Mutations at the interface of a minibinder with a Crinkler effector domain

The target was the N-terminal domain-containing Crinkler effector protein from Peronosporaceae, and the sequence used may represent a single domain of it. Its binding site comprised D59, A70, L71, E73, A74, V75, D79 and N80 in helices, together with K47, T48, D49, T69 and H77 in loops, giving a nonpolar patch among polar and largely acidic residues.

Target sequence: MVKLFCAIVGVAGSAFSVRVDESDSVDDLKKAIKGEKPNDYHVFLAKTDGAWLSSLTEDVKKLKKGEKTALVEAVTHKDNELQGEDPISEYLEGIDAPKVKQIHVLVVVPEQQWLWI

Starting binder, 93 residues: SSLNYEAMRELLAKLEKLYNEFDPGGSDRLRAARFIMMEFIELFKKILREGSVTRRQMEKLRSRINSVKYYGSSPEIQKAVALMEKLIRLLAQ

Co-folded model of the target and the binder:
Amino acid sequence: MVKLFCAIVGVAGSAFSVRVDESDSVDDLKKAIKGEKPNDYHVFLAKTDGAWLSSLTEDVKKLKKGEKTALVEAVTHKDNELQGEDPISEYLEGIDAPKVKQIHVLVVVPEQQWLWI
Amino acid sequence: SSLNYEAMRELLAKLEKLYNEFDPGGSDRLRAARFIMMEFIELFKKILREGSVTRRQMEKLRSRINSVKYYGSSPEIQKAVALMEKLIRLLAQ
């Protein structure tokens, strides 16, 4: 069982956490995220240069305001999307014991679900 | 082997050295470009370990070159793009 901190890209708000088993699929991760935030999502690792994104960076501060940096834009490119059938353990290499101030997953809401009305 | 692996490994080592020495400063766009350079390097290393390249992998490599060009145009980026393009040409032979 592992606790993953998630941030939504393009939506103002705080990071949130989900708990999953390392043997669970990325699809199970998406279901856990839906339980916290009720939207369909594309999910990405918040990892650059072998390190998890720190909550203290300008990248994460902007994410909390509903903004994104060019780095976050590059990390969330469609070619980097986690595939639903993959086991989460495939992507968790280098996760140490949970450290406060880390973001592990970036969550992108499909464009059509951004529209209010 | 037809894939000229020694030339590819030499160019890849030059690209990785450039990546390690690259200082994006305070530029958000250059940080993005540097991140994409590492994505390219890691995918290329995987291709060399496996001894083959798929069409999807080739498309990802080309997409990453275009993305690097989108984010930056500094002398370091221009050198990186030249190396990445040479690597793709060797891989496509």

All structures and changes in binding were predicted by computation, and none was checked experimentally. The starting binder met the target mainly through helix 2, with further contacts from helices 1 and 3. Each candidate was made from, and compared with, the best design so far, termed the parent. Mutations always refer to the binder.

The first candidate was D28E+F35A, both in helix 2. D28 lay against target T69 and A70 and hydrogen-bonded to the backbone of A70 and L71, close to the like charge of D59. F35 covered target T48, L71, A74 and V75. The calculation strongly disfavored the pair, and no reliable complex emerged. Alanine probably left the nonpolar patch uncovered, while glutamate retained the unfavorable charge.

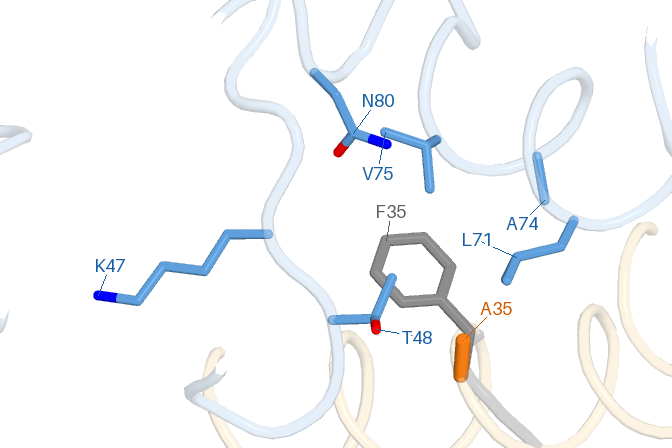
F35A overlaid on the parent pose near target T48, L71, A74 and V75, with the old side chain gray, the new one orange and target residues blue. Only one of the repeated predictions is pictured each time, with dashes for its possible hydrogen bonds; the discussion ignores those that don't recur across predictions.

D28N+S63G replaced the same aspartate and, in helix 3, a serine hydrogen-bonded to target D79. A large predicted loss followed, with the binder's placement uncertain. Removing the charge near D59 was therefore insufficient in this pairing, in which glycine may also have weakened the helix.

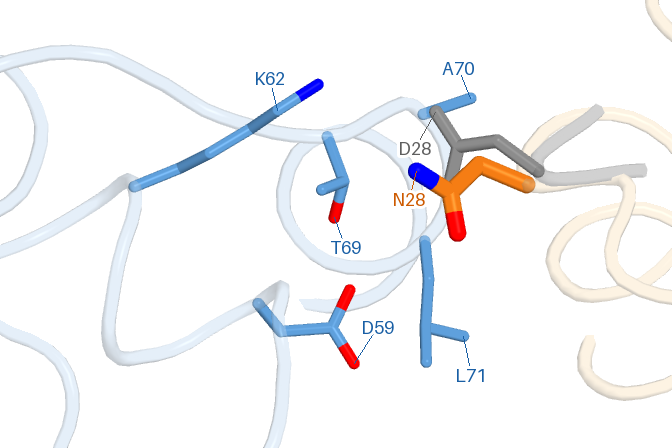
D28N overlaid on the parent pose beside target D59, T69, A70 and L71.

D28T+R34K again altered the residue beside target T69 and A70, along with a helix 2 arginine that formed a salt bridge to target D49. It underperformed badly in silico and gave no dependable binding geometry. Branched threonine may have fitted poorly, or lysine may have been unable to reproduce the arginine's bridge.

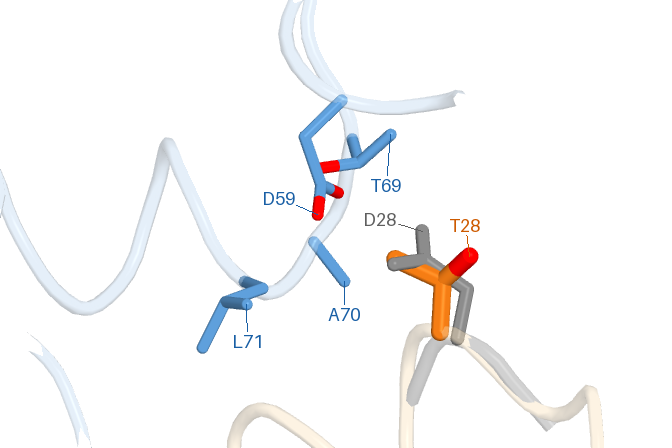
D28T overlaid on the parent pose with target D59, T69, A70 and L71.

In A32K+Y71L, the original helix 2 alanine rested on target A70, and the helix 3 tyrosine contacted A70 and A74 and hydrogen-bonded to E73. The modelled interface deteriorated sharply and could not be located with confidence. Lysine plausibly crowded a close contact, and leucine lacked the hydroxyl for E73.

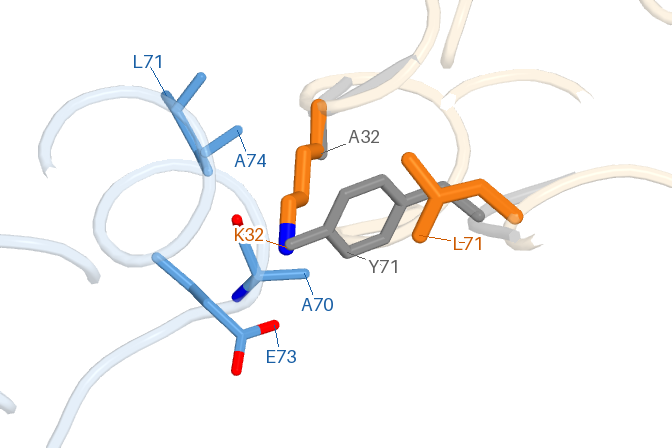
A32K+Y71L overlaid on the parent pose near target A70, E73 and A74.

R31W+E39Q changed two charged residues of helix 2. R31 had bridged to target D59 and leaned on L71, while E39 hydrogen-bonded to target N80. This candidate was heavily disfavored by the calculation, leaving its pose unresolved. Tryptophan could not pair with the charge of D59, a likely cost, although the glutamine's contribution was not isolated.

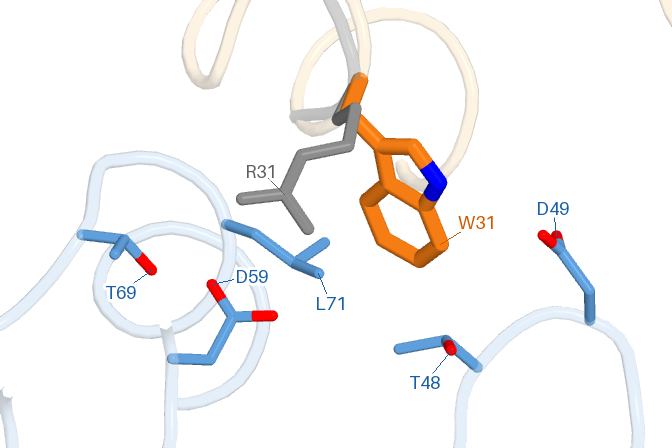
R31W overlaid on the parent pose near target D49, D59 and L71.

F35L+Y70H exchanged the ring covering the target's nonpolar patch and a helix 3 tyrosine that only grazed target E73. The result was a large predicted loss without a trustworthy complex. Since Y70 was peripheral, the likelier cause was that leucine, though hydrophobic, lacked the broad face of phenylalanine.

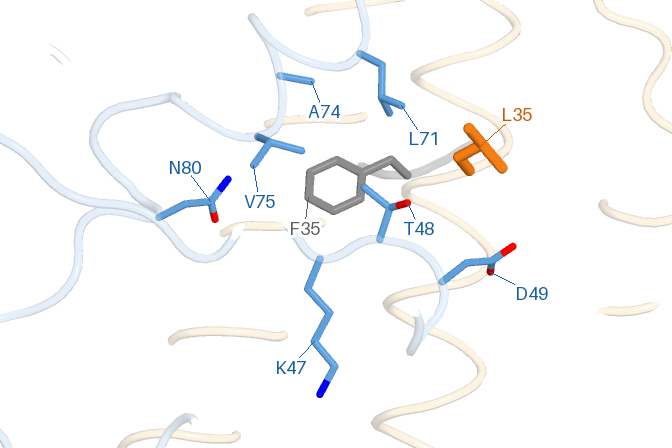
F35L beside target T48, L71, A74 and V75.

R34Q+F35Y modified the salt-bridge partner of target D49 and the adjacent ring on L71, A74 and V75. The candidate fell far below the parent in silico, and its docking was uncertain. Glutamine gave up the positive charge, and tyrosine may have pushed a hydroxyl into nonpolar surroundings.

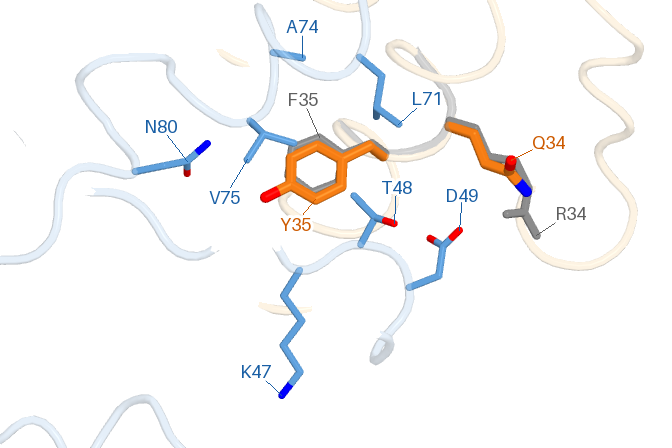
R34Q+F35Y overlaid on the parent pose with target T48, D49, L71, A74 and V75.

Y19K+E39V replaced the helix 1 tyrosine hydrogen-bonded to target D49 and the glutamate bonded to target N80. Predicted binding was essentially unchanged, and the parent was retained. K19 formed a salt bridge with D49, V39 scarcely reached N80, and binder D28 lost its bond to the L71 backbone. The new bridge may have offset these losses, or none of the changes may have mattered much.

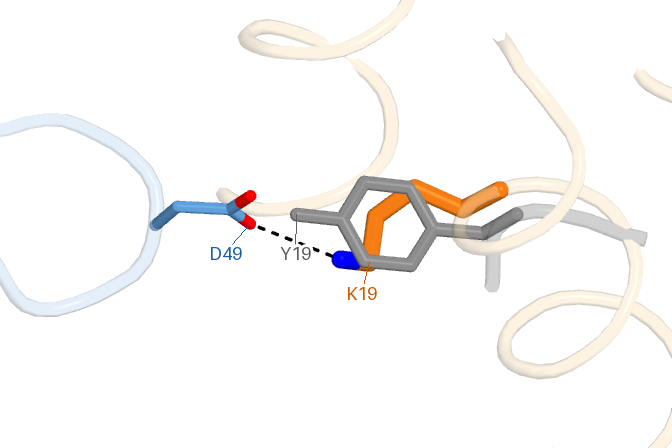
Y19K next to target D49.

E39Y+R64S substituted the residues in helices 2 and 3 that hydrogen-bonded to target N80. The modelled interface deteriorated greatly, with no credible arrangement of the chains. Because losing the E39 bond had been tolerated in the previous candidate, the tyrosine's bulk or the additional loss of R64 may have been responsible.

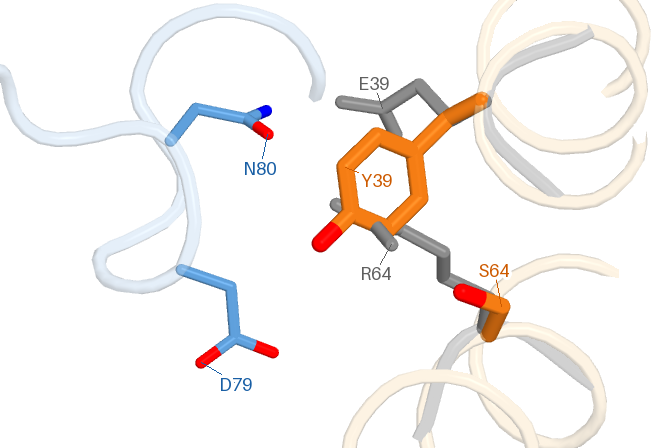
E39Y+R64S overlaid on the parent pose near target D79 and N80.

D28Q+S67H combined a change beside the backbone of target A70 and L71 with one at a helix 3 serine that brushed target H77. The calculation disfavored it by a wide margin and did not settle on a pose. Glutamine may have been too long for those backbone bonds, while the histidine's effect remained unknown.

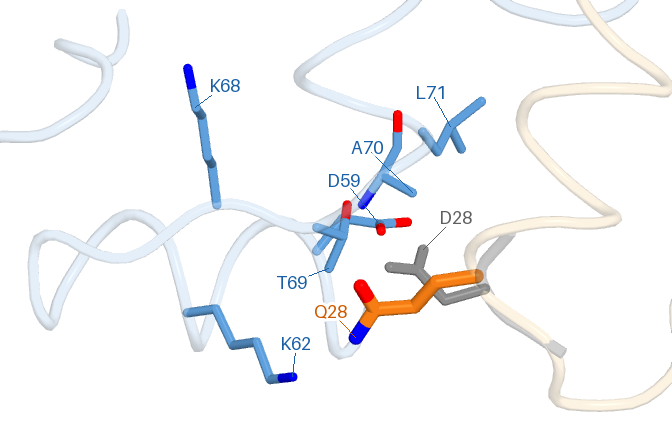
D28Q overlaid on the parent pose beside target D59, T69, A70 and L71.

R29Y+A32S involved helix 2 residues facing target A70, which R29 touched lightly and A32 more fully. A large loss was predicted, and the binding mode was indeterminate. Serine may have been too polar for this contact, or the aromatic ring may have obstructed the approach.

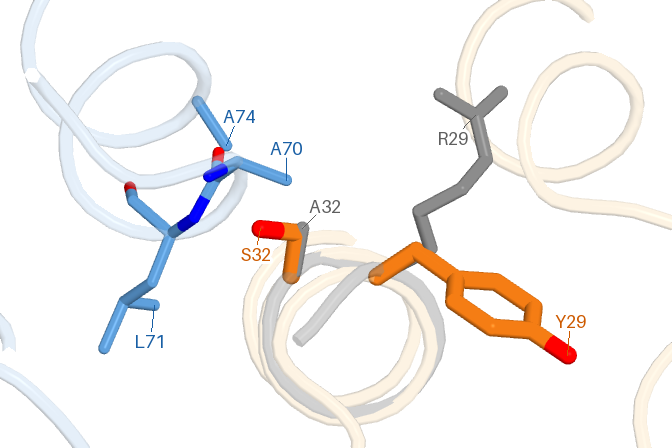
R29Y+A32S overlaid on the parent pose near target A70, L71 and A74.

D28W+A32T enlarged two residues that sat against target A70. It markedly underperformed the parent in silico, yielding no well-defined complex. The added volume probably prevented helix 2 from lying close to the target.

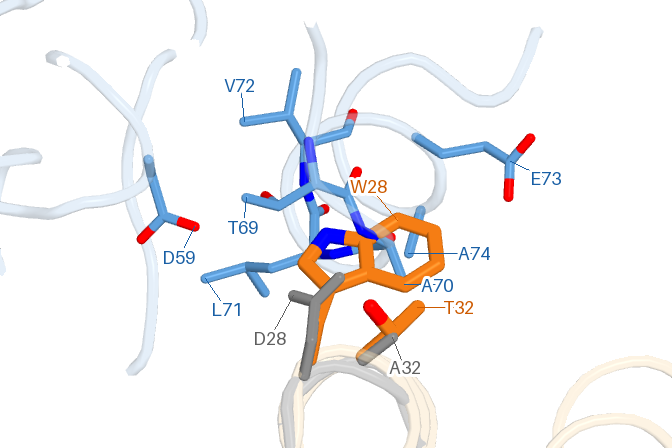
D28W+A32T overlaid on the parent pose with target D59, T69, A70 and L71.

F35D+E39R placed an acid at the residue covering the target's nonpolar patch and reversed the charge facing target N80. The calculation strongly disfavored the combination, and its orientation could not be established. Burying a carboxylate against L71 and V75 would be expected to be costly, whatever the arginine contributed.

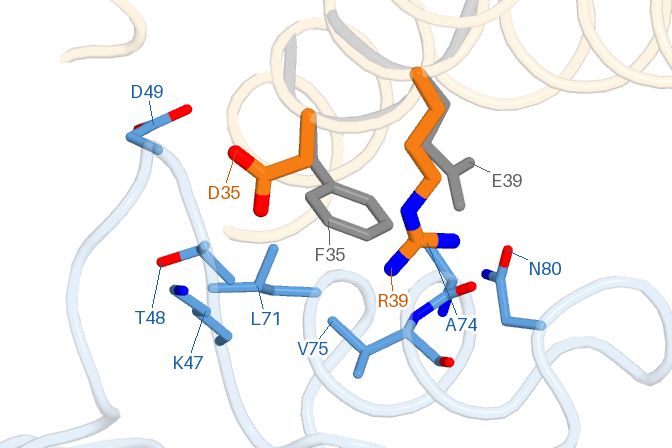
F35D+E39R overlaid on the parent pose near target L71, A74, V75 and N80.

D28S+S67R replaced the aspartate close to target D59 and the serine at the edge of target H77. The modelled interface improved, and this candidate became the parent. S28 kept the backbone bonds to A70 and L71 and added hydrogen bonds to D59 and T69. R67 lay against H77 and bonded to the A74 backbone. Binder R29 also settled onto A70, whereas the S63 bond to D79 and the R64 bond to N80 disappeared. A small hydroxyl side chain apparently turned repulsion into attraction while the long arginine reached new partners, but their contributions were not separated.

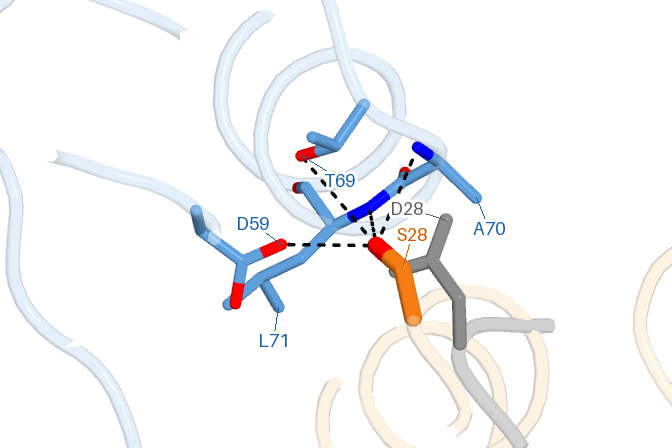
D28S among target D59, T69, A70 and L71.

On this parent, R31K+K46R altered the arginine contacting target D59 and L71 and a helix 2 lysine with no persistent target contact. It produced a predicted gain, and both mutations were carried forward. K31 preserved the salt bridge and the L71 contact, R46 still had no stable partner on the target, and binder Y71 lost contact with A74. These contacts did not explain the gain.

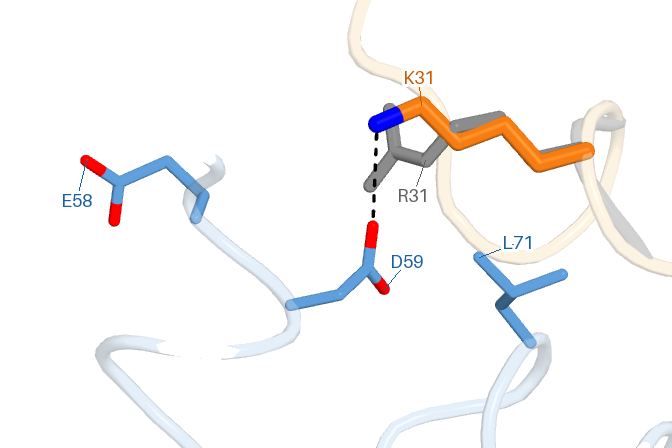
R31K near target E58, D59 and L71.

F35A+S73D removed the ring that now rested on target T48, A74 and V75 and changed a loop serine lacking steady target contacts. The calculation heavily disfavored it, and the complex became ill-defined. With position 73 outside the interface, the result most plausibly reflected loss of the phenylalanine.

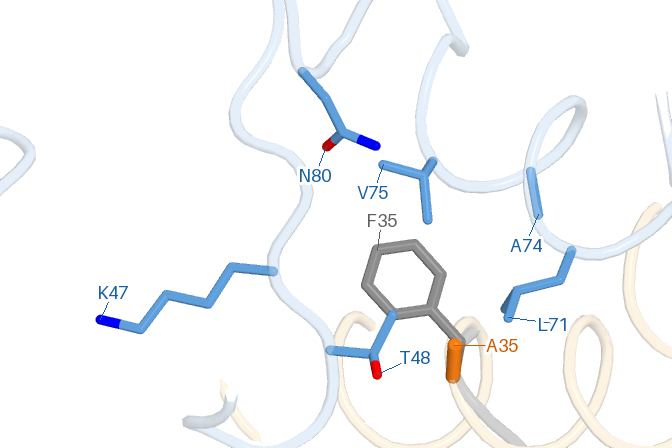
F35A overlaid on the parent pose near target T48, A74 and V75.

E39F+S63N changed the glutamate bonded to target N80 and a serine that no longer held a target contact. The candidate underperformed substantially in silico. F39 and binder F35 both lay against N80, and N63 skimmed H77. Surrounding a polar amide with aromatic rings may have been a poor exchange for the hydrogen bond, despite the added contact.

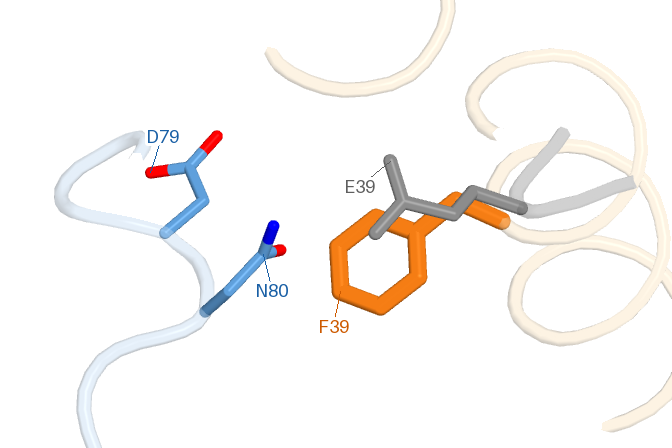
E39F beside target D79 and N80.

Y19K+K31R replaced the tyrosine bonded to target D49 and restored arginine at the position contacting target D59 and L71. A large predicted loss resulted. K19 bridged to D49 and R31 to D59, but position 31 no longer touched L71, while binder Y71 regained A74. Y19K had appeared in a neutral candidate earlier, which suggested a cost from the arginine or from the combination.

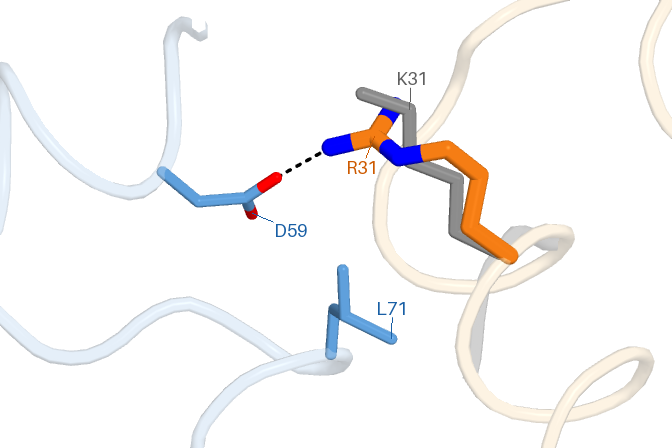
K31R with target D59 and L71.

K31R+R56K paired the same reversion at target D59 and L71 with a change at a helix 3 arginine that made no lasting target contact. The modelled interface deteriorated, though less severely. R31 kept both contacts and K56 gained none, so the contacts offered no explanation. With R46 still present, the result pointed to lysine 31 as the likelier source of the earlier gain, although R56K was not tested alone.

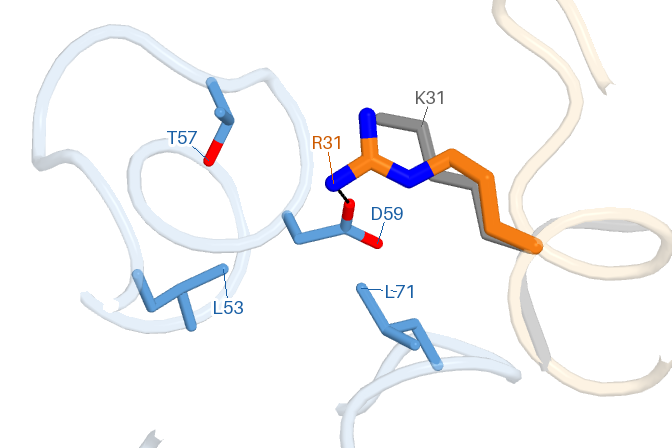
K31R near target L53, T57, D59 and L71.

The best design overall carried D28S+R31K+K46R+S67R. It far outperformed the starting binder in silico, and its interface was predicted with confidence.

Final binder: SSLNYEAMRELLAKLEKLYNEFDPGGSSRLKAARFIMMEFIELFKRILREGSVTRRQMEKLRSRINRVKYYGSSPEIQKAVALMEKLIRLLAQ

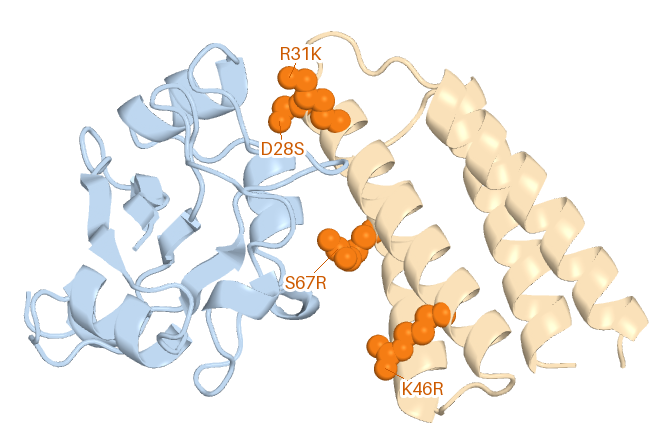
The final complex, with the target pale blue, the binder pale orange and side chains that differ from the start shown as orange spheres.

Overall, the predictions favored a closely fitted helix 2, with phenylalanine at binder position 35 over target T48, A74 and V75, alanine at 32 against A70, and isoleucine at 36 against A74. At 28 they favored serine, small and uncharged, bonding to D59, T69 and the nearby backbone. Positive residues suited the target's acids, with lysine apparently preferable at 31 for D59 and arginine retained at 34 for D49. Arginine at 67 reached H77 and the A74 backbone, while Y19, E39 and Y71 supplied hydrogen bonds to D49, N80 and E73. R29 and K60 added packing against A70 and D79.

The predictions argued against replacing F35 or A32, against acidic, branched or larger residues at 28, and against aromatic residues at 39. Because every candidate carried paired mutations, these single-position preferences remained inferences, best supported where the same pattern recurred with different partners.